The target is a winged helix DNA-binding protein from Bacillota.

Target sequence: MYYEKLAEEFIHIRTRMLKSPQNQQISRAMQGEKAVLDFLMAHGKKAHPKELSRTLAVSSARIACILNHMEEKELVIRTADELDNRQTIVILTEKGAVISRKQHQELQRLIAQMLEDLGPEDADALLRITKKIADGFEKTEKIPGKERICD

Starting minibinder: SSRRRRRRRRDFRRAFRVLLRFLRALARLYERISGGDPDLRSAIAFIMAFVLELMFNLAYFFIESEDFDY

Co-folded model of the target and the binder:
């Protein structure tokens, strides 16, 4: 459907904005389990904790905390890396993958409903302007204030 | 339990719509000043990014509460 397509575009634009250096403070403050789930789904359902910390712009201590909670919920498991027994690899469980897909579908439905309530003119304008802002963030590489935020 | 669920959904939709209206207003402002002060445009863009994240986090919170209803 038209609004489901717009919702998916909106979700992608949001992800682009969070990856921009200018918005690292927002990412640091607001990203958690969902971001880890999404990263694992997009990257072969496996990752080293260091990859998660680097890509999500979140401290190693915070990643460890997030992974502990996710493991308690059986969304991930941690095991020894086959290539280097001293390193840990995070693996997305089948339960974690099912939950990630279900949450994405529900999010898409909610966003589509929101955009439909706005009407086509406002929905299109909102996506256009938000995309323009995301493009701007990617071009300027400005660094928002440098604050060391430890979990 | 059924009444609490309907109230939760209504409260969520109301909160979500308020944030959406605010995001729309910020978007209109951003476009109106497109030839204006670049520092002001950057500040509005950052605020829009923040509000957008609040909306997504509210949506995820609602989805999780519906899935794990305890």
């Amino acid at each position: 459907m038209y609004y489901e397509k717009l919702a998916e575009e909106f979700i992608h634009i949001r992800t682009r904005m969070l990856k921009s250096p200018q918005n690292q403070q927002i990412s640091r403050a607001m990203q958690g389990e969902k971001a880890v789930l999404d990263f694992l789904m997009a990257h072969g359902k496996k990752a080293h904790p260091k990859e998660l910390s680097r890509t999500l712009a979140v401290s190693s201590a915070r990643i460890a905390c997030i992974l502990n909670h996710m493991e308690e919920k059986e969304l991930v498991i941690r095991t020894a890396d086959e290539l280097d027994n001293r390193q840990t690899i995070v693996i997305l469980t089948e339960k974690g993958a099912v939950i990630s897909r279900k949450q994405h579908q529900e999010l898409q439905r909610l966003i589509a409903q929101m955009l439909e309530d706005l009407g086509p003119e406002d929905a299109d304008a909102l996506l256009r302007i938000t995309k323009k802002i995301a493009d701007g963030f990617e071009k300027t590489e400005k660094i928002p204030g440098k604050e060391r935020i430890c979990d | 339990s059924s009444r609490r669920r309907r109230r939760r959904r209504r409260d969520f939709r109301r909160a979500f719509r308020v944030l959406l209206r605010f995001l729309r207003a910020l978007a209109r402002l951003y476009e109106r000043i497109s030839g204006g002060d670049p520092d002001l445009r950057s500040a509005i863009a950052f605020i829009m990014a923040f509000v957008l994240e609040l909306m997504f986090n509210l949506a995820y919170f609602f989805i999780e509460s519906e899935d794990f209803d305890y």

All structures and binding effects here are model predictions, and experiments might show something different.

## Candidate 1

What do E53H and Y60R do to the starting binder? It is predicted to bind much more weakly, so the starting design remains the parent. Binder E53 forms a salt bridge with target R14, while Y60 lies against target K34 and L107. The mutant cannot be placed reliably. Removing an acid and adding a positive charge probably suits this basic patch poorly, though the two effects cannot be separated.

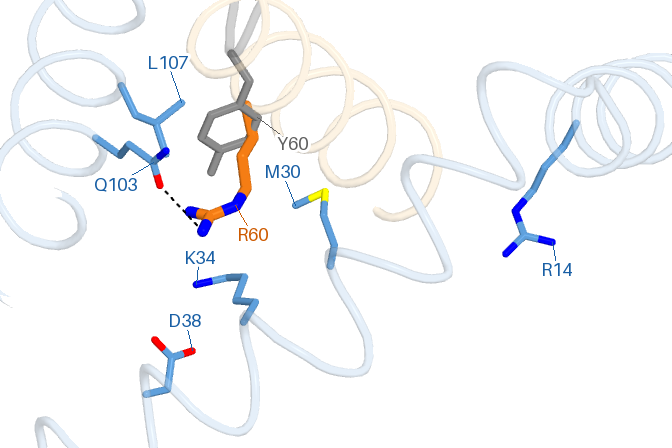
Y60R near target R14, K34 and L107, with the old side chain gray, the new one orange and target residues blue. Here and below, any dashes link polar atoms that lie close in one sampled model; some don't hold up in repeat predictions, and the text doesn't count them.

## Candidate 2

How does the parent respond to R17I and A49I? The pair is expected to hurt badly and is dropped. Binder position 17 loses a faint contact with target D117. At 49, isoleucine presses against target M17, I133 and F137, where alanine only grazes its neighbors. Added hydrophobic contact looks attractive, but a branched side chain may crowd this spot.

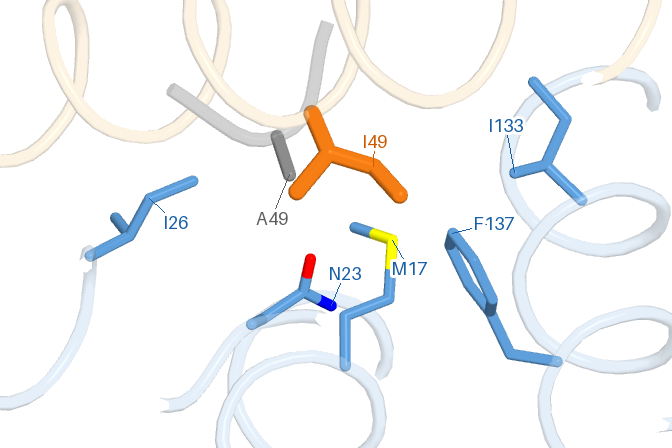
A49I among target M17, N23, I26, I133 and F137.

## Candidate 3

What follows from Y60E and F62Y? This candidate comes out ahead in the prediction and becomes the parent. Binder E60 keeps the tyrosine's contacts with target K34 and L107 and adds a salt bridge to R14. Position 62 only skims target L110 with either ring, while binder F16 gains contact with target I111. The new charge pair is the likeliest explanation, although it is not tested alone.

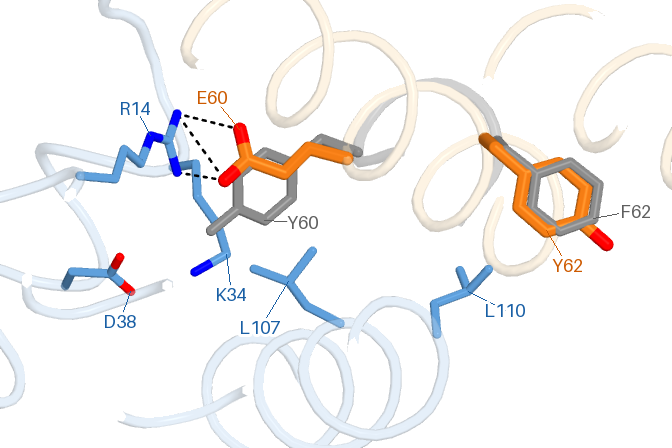
Y60E and F62Y with target R14, K34, L107 and L110.

## Candidate 4

What about E60L with Y70F? The result is expected to be a far weaker binder, with no dependable pose, and the parent stays. Leucine cannot keep the salt bridge to target R14, and unlike the earlier tyrosine it offers no polar group to these charged surroundings, which may matter. Binder Y70, in a loop, only brushes target K95, so it seems the lesser suspect.

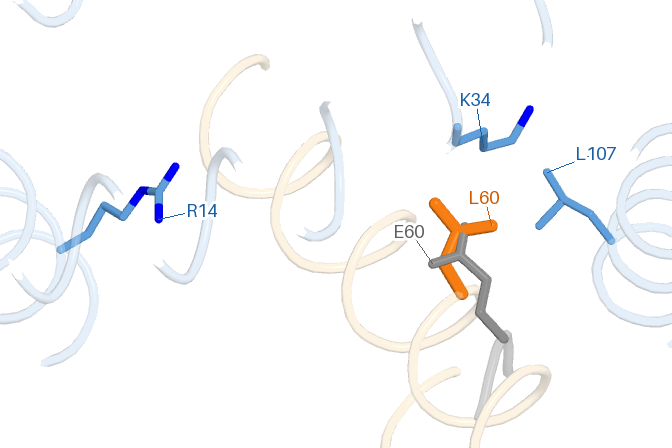
E60L beside target R14, K34 and L107.

## Candidate 5

How do R24F, A49S and F61N fare together? They are predicted to be advantageous, and all are carried forward. Binder F24 gives up the arginine's salt bridge to target D122 and its contact with L118, resting instead against D122 and L126. Binder S49 stays small and hydrogen-bonds to target N23, while position 61 has no consistent partner before or after. Binder R28 also loses its bridge to D122, so pairing with that acid appears dispensable. No single mutation can be credited.

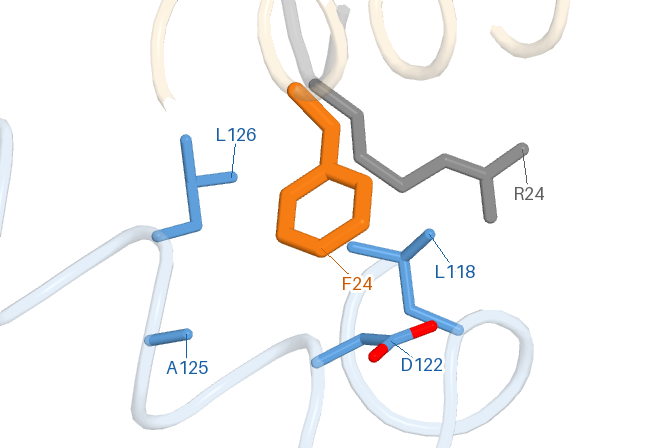
R24F near target L118, D122, A125 and L126.

## Candidate 6

What is the effect of F12Y, L52N and I63V? The candidate falls far behind in the prediction and is discarded. Binder Y12 still meets target L110, but N52 scarcely reaches target F10, R14 and M17, which leucine covers well. The shorter V63 retains target Q103, E106 and L107 and loses L110. Thinner hydrophobic coverage at these two sites plausibly explains the decline.

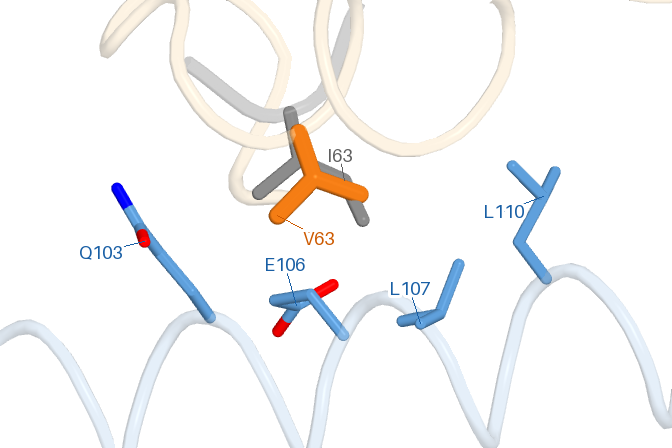
I63V with target Q103, E106, L107 and L110.

## Candidate 7

And if L52N is paired with F46Q? This version is also predicted to bind much more weakly, leaving the parent in place. Binder Q46 only grazes target I26, against which phenylalanine sits firmly, and N52 again pulls away from target F10, R14 and M17. A new contact between binder M55 and target F10 does not compensate. The recurrence points toward L52N, though it never appears alone.

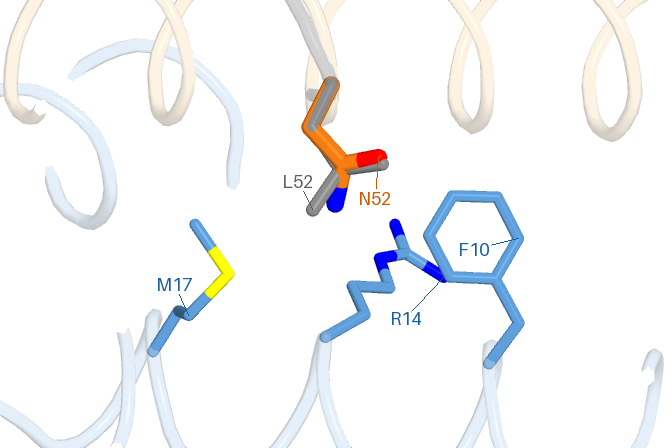
L52N facing target F10, R14 and M17.

## Candidate 8

What do E31D and E66K bring? They are predicted to be tolerated, with no clear gain, and are not kept. Binder D31 preserves the salt bridge to target R128 and the contact with I129, and adds a bridge to K132. Binder K66 pairs with target E106, where glutamate has no stable partner. Exposed salt bridges often yield little because water competes for the charges, which may apply here.

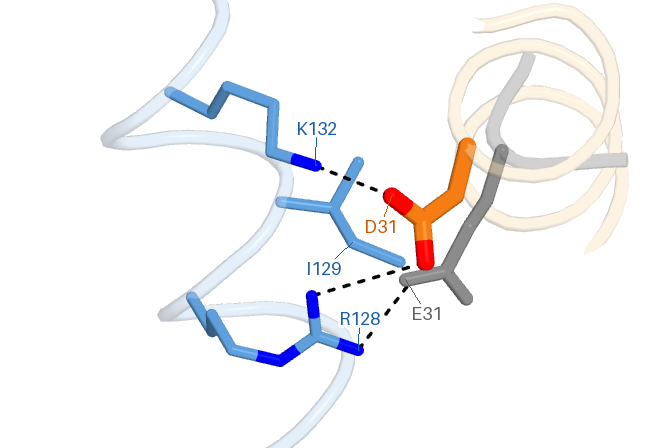
E31D beside target R128, I129 and K132.

## Candidate 9

How does the binder take F56S and I63Q? They are predicted to be severely damaging and are rejected. In the parent, binder F56 nestles among target F10, I11, R14, L107 and I111, and I63 covers L107 and L110 nearby. The mutant has no trustworthy pose. Serine probably leaves a cavity, while glutamine brings a polar amide to a partly greasy surface.

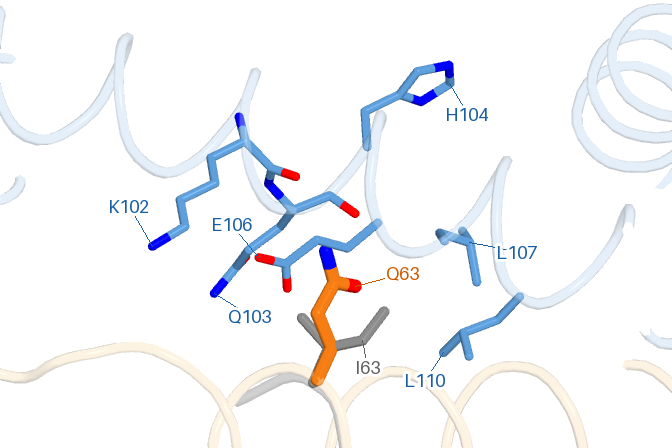
I63Q laid onto the parent's pose, near target Q103, E106, L107 and L110.

## Candidate 10

Where do E31D, M48F and E64I lead? The candidate comes out about level in the prediction, so the parent stands. Binder F48 extends methionine's contact with target I133 to M17, L126 and T130. Binder D31 again adds a bridge to target K132, and I64 removes a negative charge close to target E33. However, binder R13 and F16 lose contact with target M114 and I111, respectively, which may offset these gains.

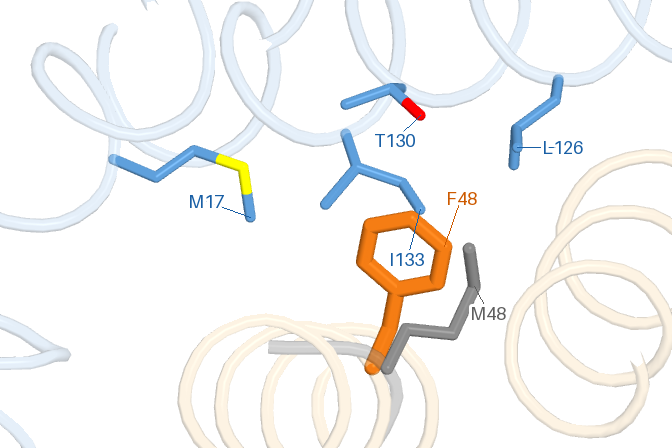
M48F among target M17, L126, T130 and I133.

## Candidate 11

What happens with L20E, L23F and E53R? Together they are expected to hurt greatly, and none is retained. No reliable complex emerges, so the parent's contacts are the only guide. Binder L20 lies against target M114 and L118, a poor setting for a charge, and L23 meets target L126. Arginine at 53 would turn an attraction to target R14 into a repulsion.

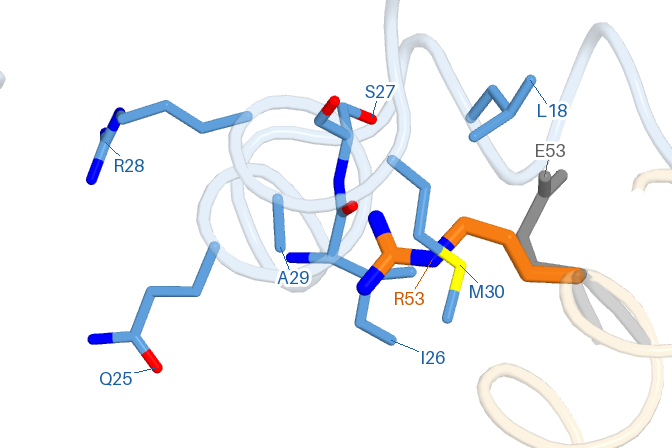
E53R laid onto the parent's pose, near target L18, I26 and M30.

## Candidate 12

What results from A45L, F56K and E64Q? This is expected to be a much weaker binder, its placement is uncertain, and it is set aside. Glutamine at 64 would remove the like charge near target E33. But lysine would put a positive charge in binder F56's largely hydrophobic pocket beside target R14, and leucine may not fit where binder A45 meets target F137.

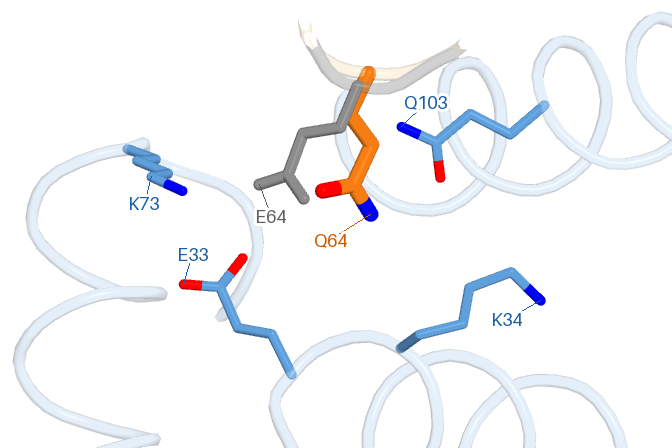
E64Q laid onto the parent's pose, near target E33, K34, K73 and Q103.

## Candidate 13

How do L23R and Y30R perform? The pair lands far behind in the prediction, without a credible pose, and the parent is kept. Binder L23 and Y30 rest on target L126 and I133, respectively. Arginines would likely cover these nonpolar residues poorly, and they add positive charge near a helix that already carries target R128 and K132.

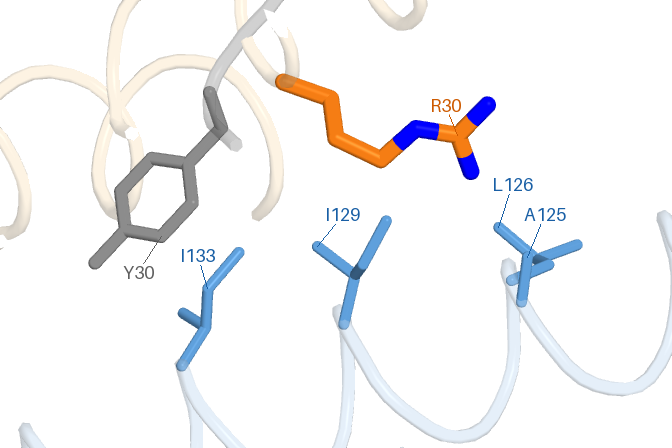
Y30R laid onto the parent's pose, near target L126, I129 and I133.

## Candidate 14

What comes of M48F, E60D and E64I? Predicted binding is essentially unchanged, and the set is not adopted. Binder F48 again reaches target M17, L126, T130 and I133, while I64 lightly contacts target Q103. The shorter D60 keeps target K34 but loses L107 and the bridge to R14. Gains and losses may cancel, and that bridge is evidently not essential in this combination.

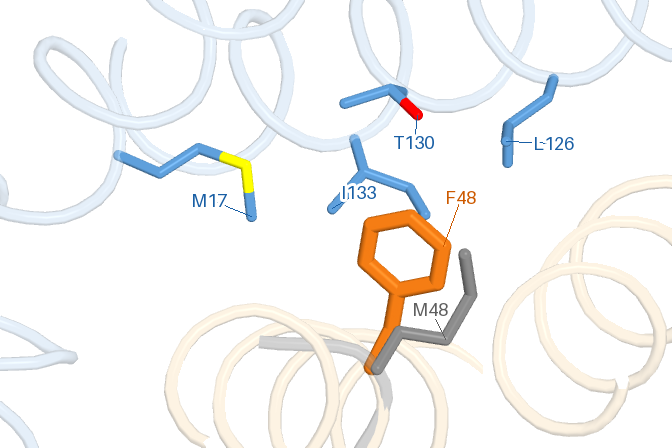
M48F with target M17, L126, T130 and I133.

## Candidate 15

What about A45V and E53D? They are predicted to be highly damaging, with no well-defined complex, so the parent remains. Binder E53 both pairs with target R14 and lies along L18, I26 and M30. Aspartate keeps the charge but may lack the reach for these jobs. Alternatively, valine may crowd target F137 or strain the binder's helix.

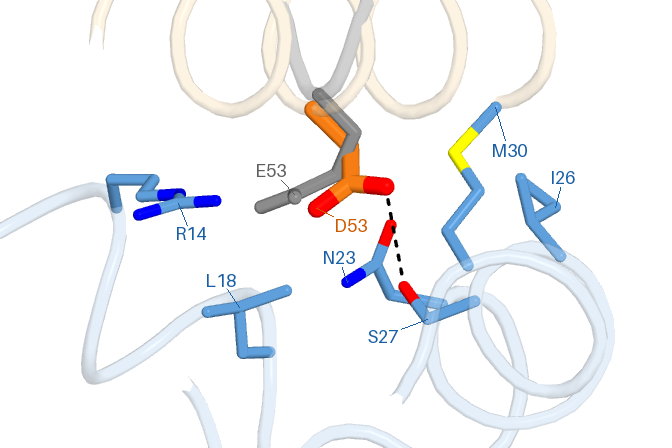
E53D near target R14, L18, I26 and M30.

## Candidate 16

What do F16G and L52K do? The mutant is predicted to bind far more weakly and is dropped. Its pose is unresolved, but glycine removes the ring that meets target I111 and M114 and tends to destabilize helices. Lysine at 52 would bring a charge against target F10 and M17, right beside the positive R14. Either could account for the loss.

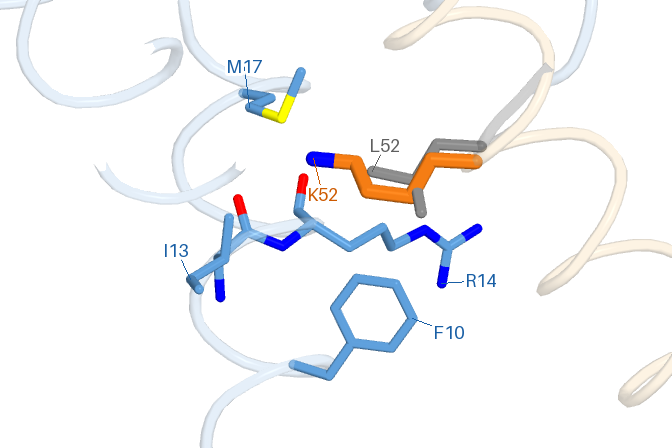
L52K laid onto the parent's pose, near target F10, R14 and M17.

## Candidate 17

How does A27D with F56M compare with the parent? It comes out far behind in the prediction, cannot be positioned with confidence, and is not kept. Aspartate introduces a charge where binder A27 sits close against target I129. Methionine is hydrophobic but may fill the pocket between target F10, I11, L107 and I111 less well than a ring. With A27D present, that remains uncertain.

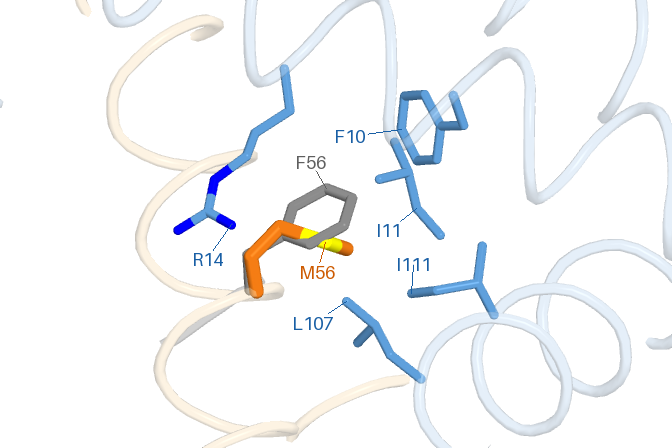
F56M laid onto the parent's pose, among target F10, I11, R14, L107 and I111.

## Candidate 18

What happens when M48F is paired with D67I? The combination is expected to help, and it becomes the parent. Binder F48 again spreads from target I133 to M17, L126 and T130. Binder I67 trades aspartate's salt bridge with target K102 for packing against K102 and Q103. Elsewhere, binder E31 gains a bridge to target K132 and M55 meets target F10, while S49 loses its hydrogen bond. Earlier candidates with M48F come out level, which hints at a role for D67I, but they carry other mutations too.

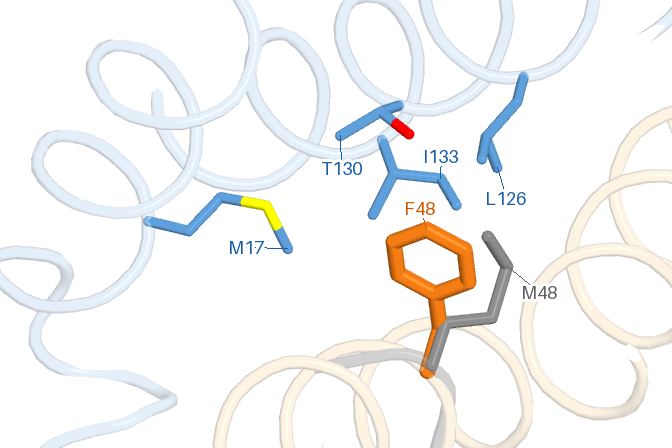
M48F beside target M17, L126, T130 and I133.

## What the target wants

Candidate 18 is the best design overall and is predicted to bind much more tightly than the start, with a confidently modelled interface. It carries R24F, M48F, A49S, Y60E, F61N, F62Y and D67I.

Final sequence: SSRRRRRRRRDFRRAFRVLLRFLFALARLYERISGGDPDLRSAIAFIFSFVLELMFNLAENYIESEIFDY

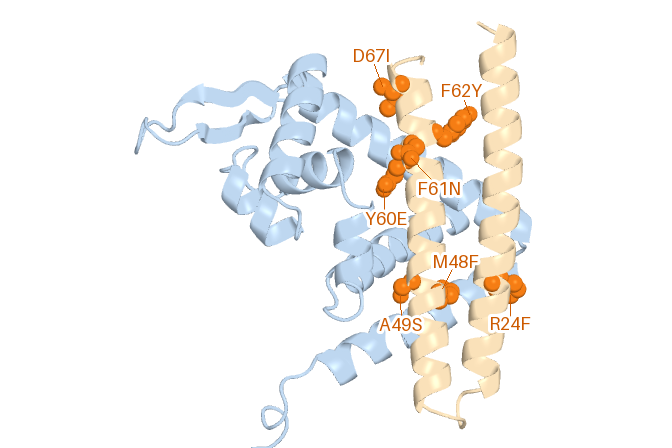
The final complex, with the target pale blue, the binder pale orange and side chains that differ from the start as orange spheres.

The predictions favor broad hydrophobic coverage from both binder helices, although every inference rests on mutations made in combination. On the second helix, binder L52 and F56 cover the region around target F10, I11 and M17, F46 meets target I26, and I63 spans target L107 and L110. On the first, binder F16 and L20 meet target M114, while A27 and Y30 face target I129 and I133. Phenylalanine is accommodated at binder positions 24 and 48, both beside target L126, and isoleucine at 67.

Around target R14 and K34, the predictions favor acids, particularly glutamate at binder positions 53 and 60. Small side chains appear to suit binder positions 27, 45 and 49. The changes to avoid are positive charge near target R14, polar or charged replacements at the hydrophobic contacts, and added bulk at those small positions. Extra salt bridges at the rim bring no clear predicted benefit by themselves.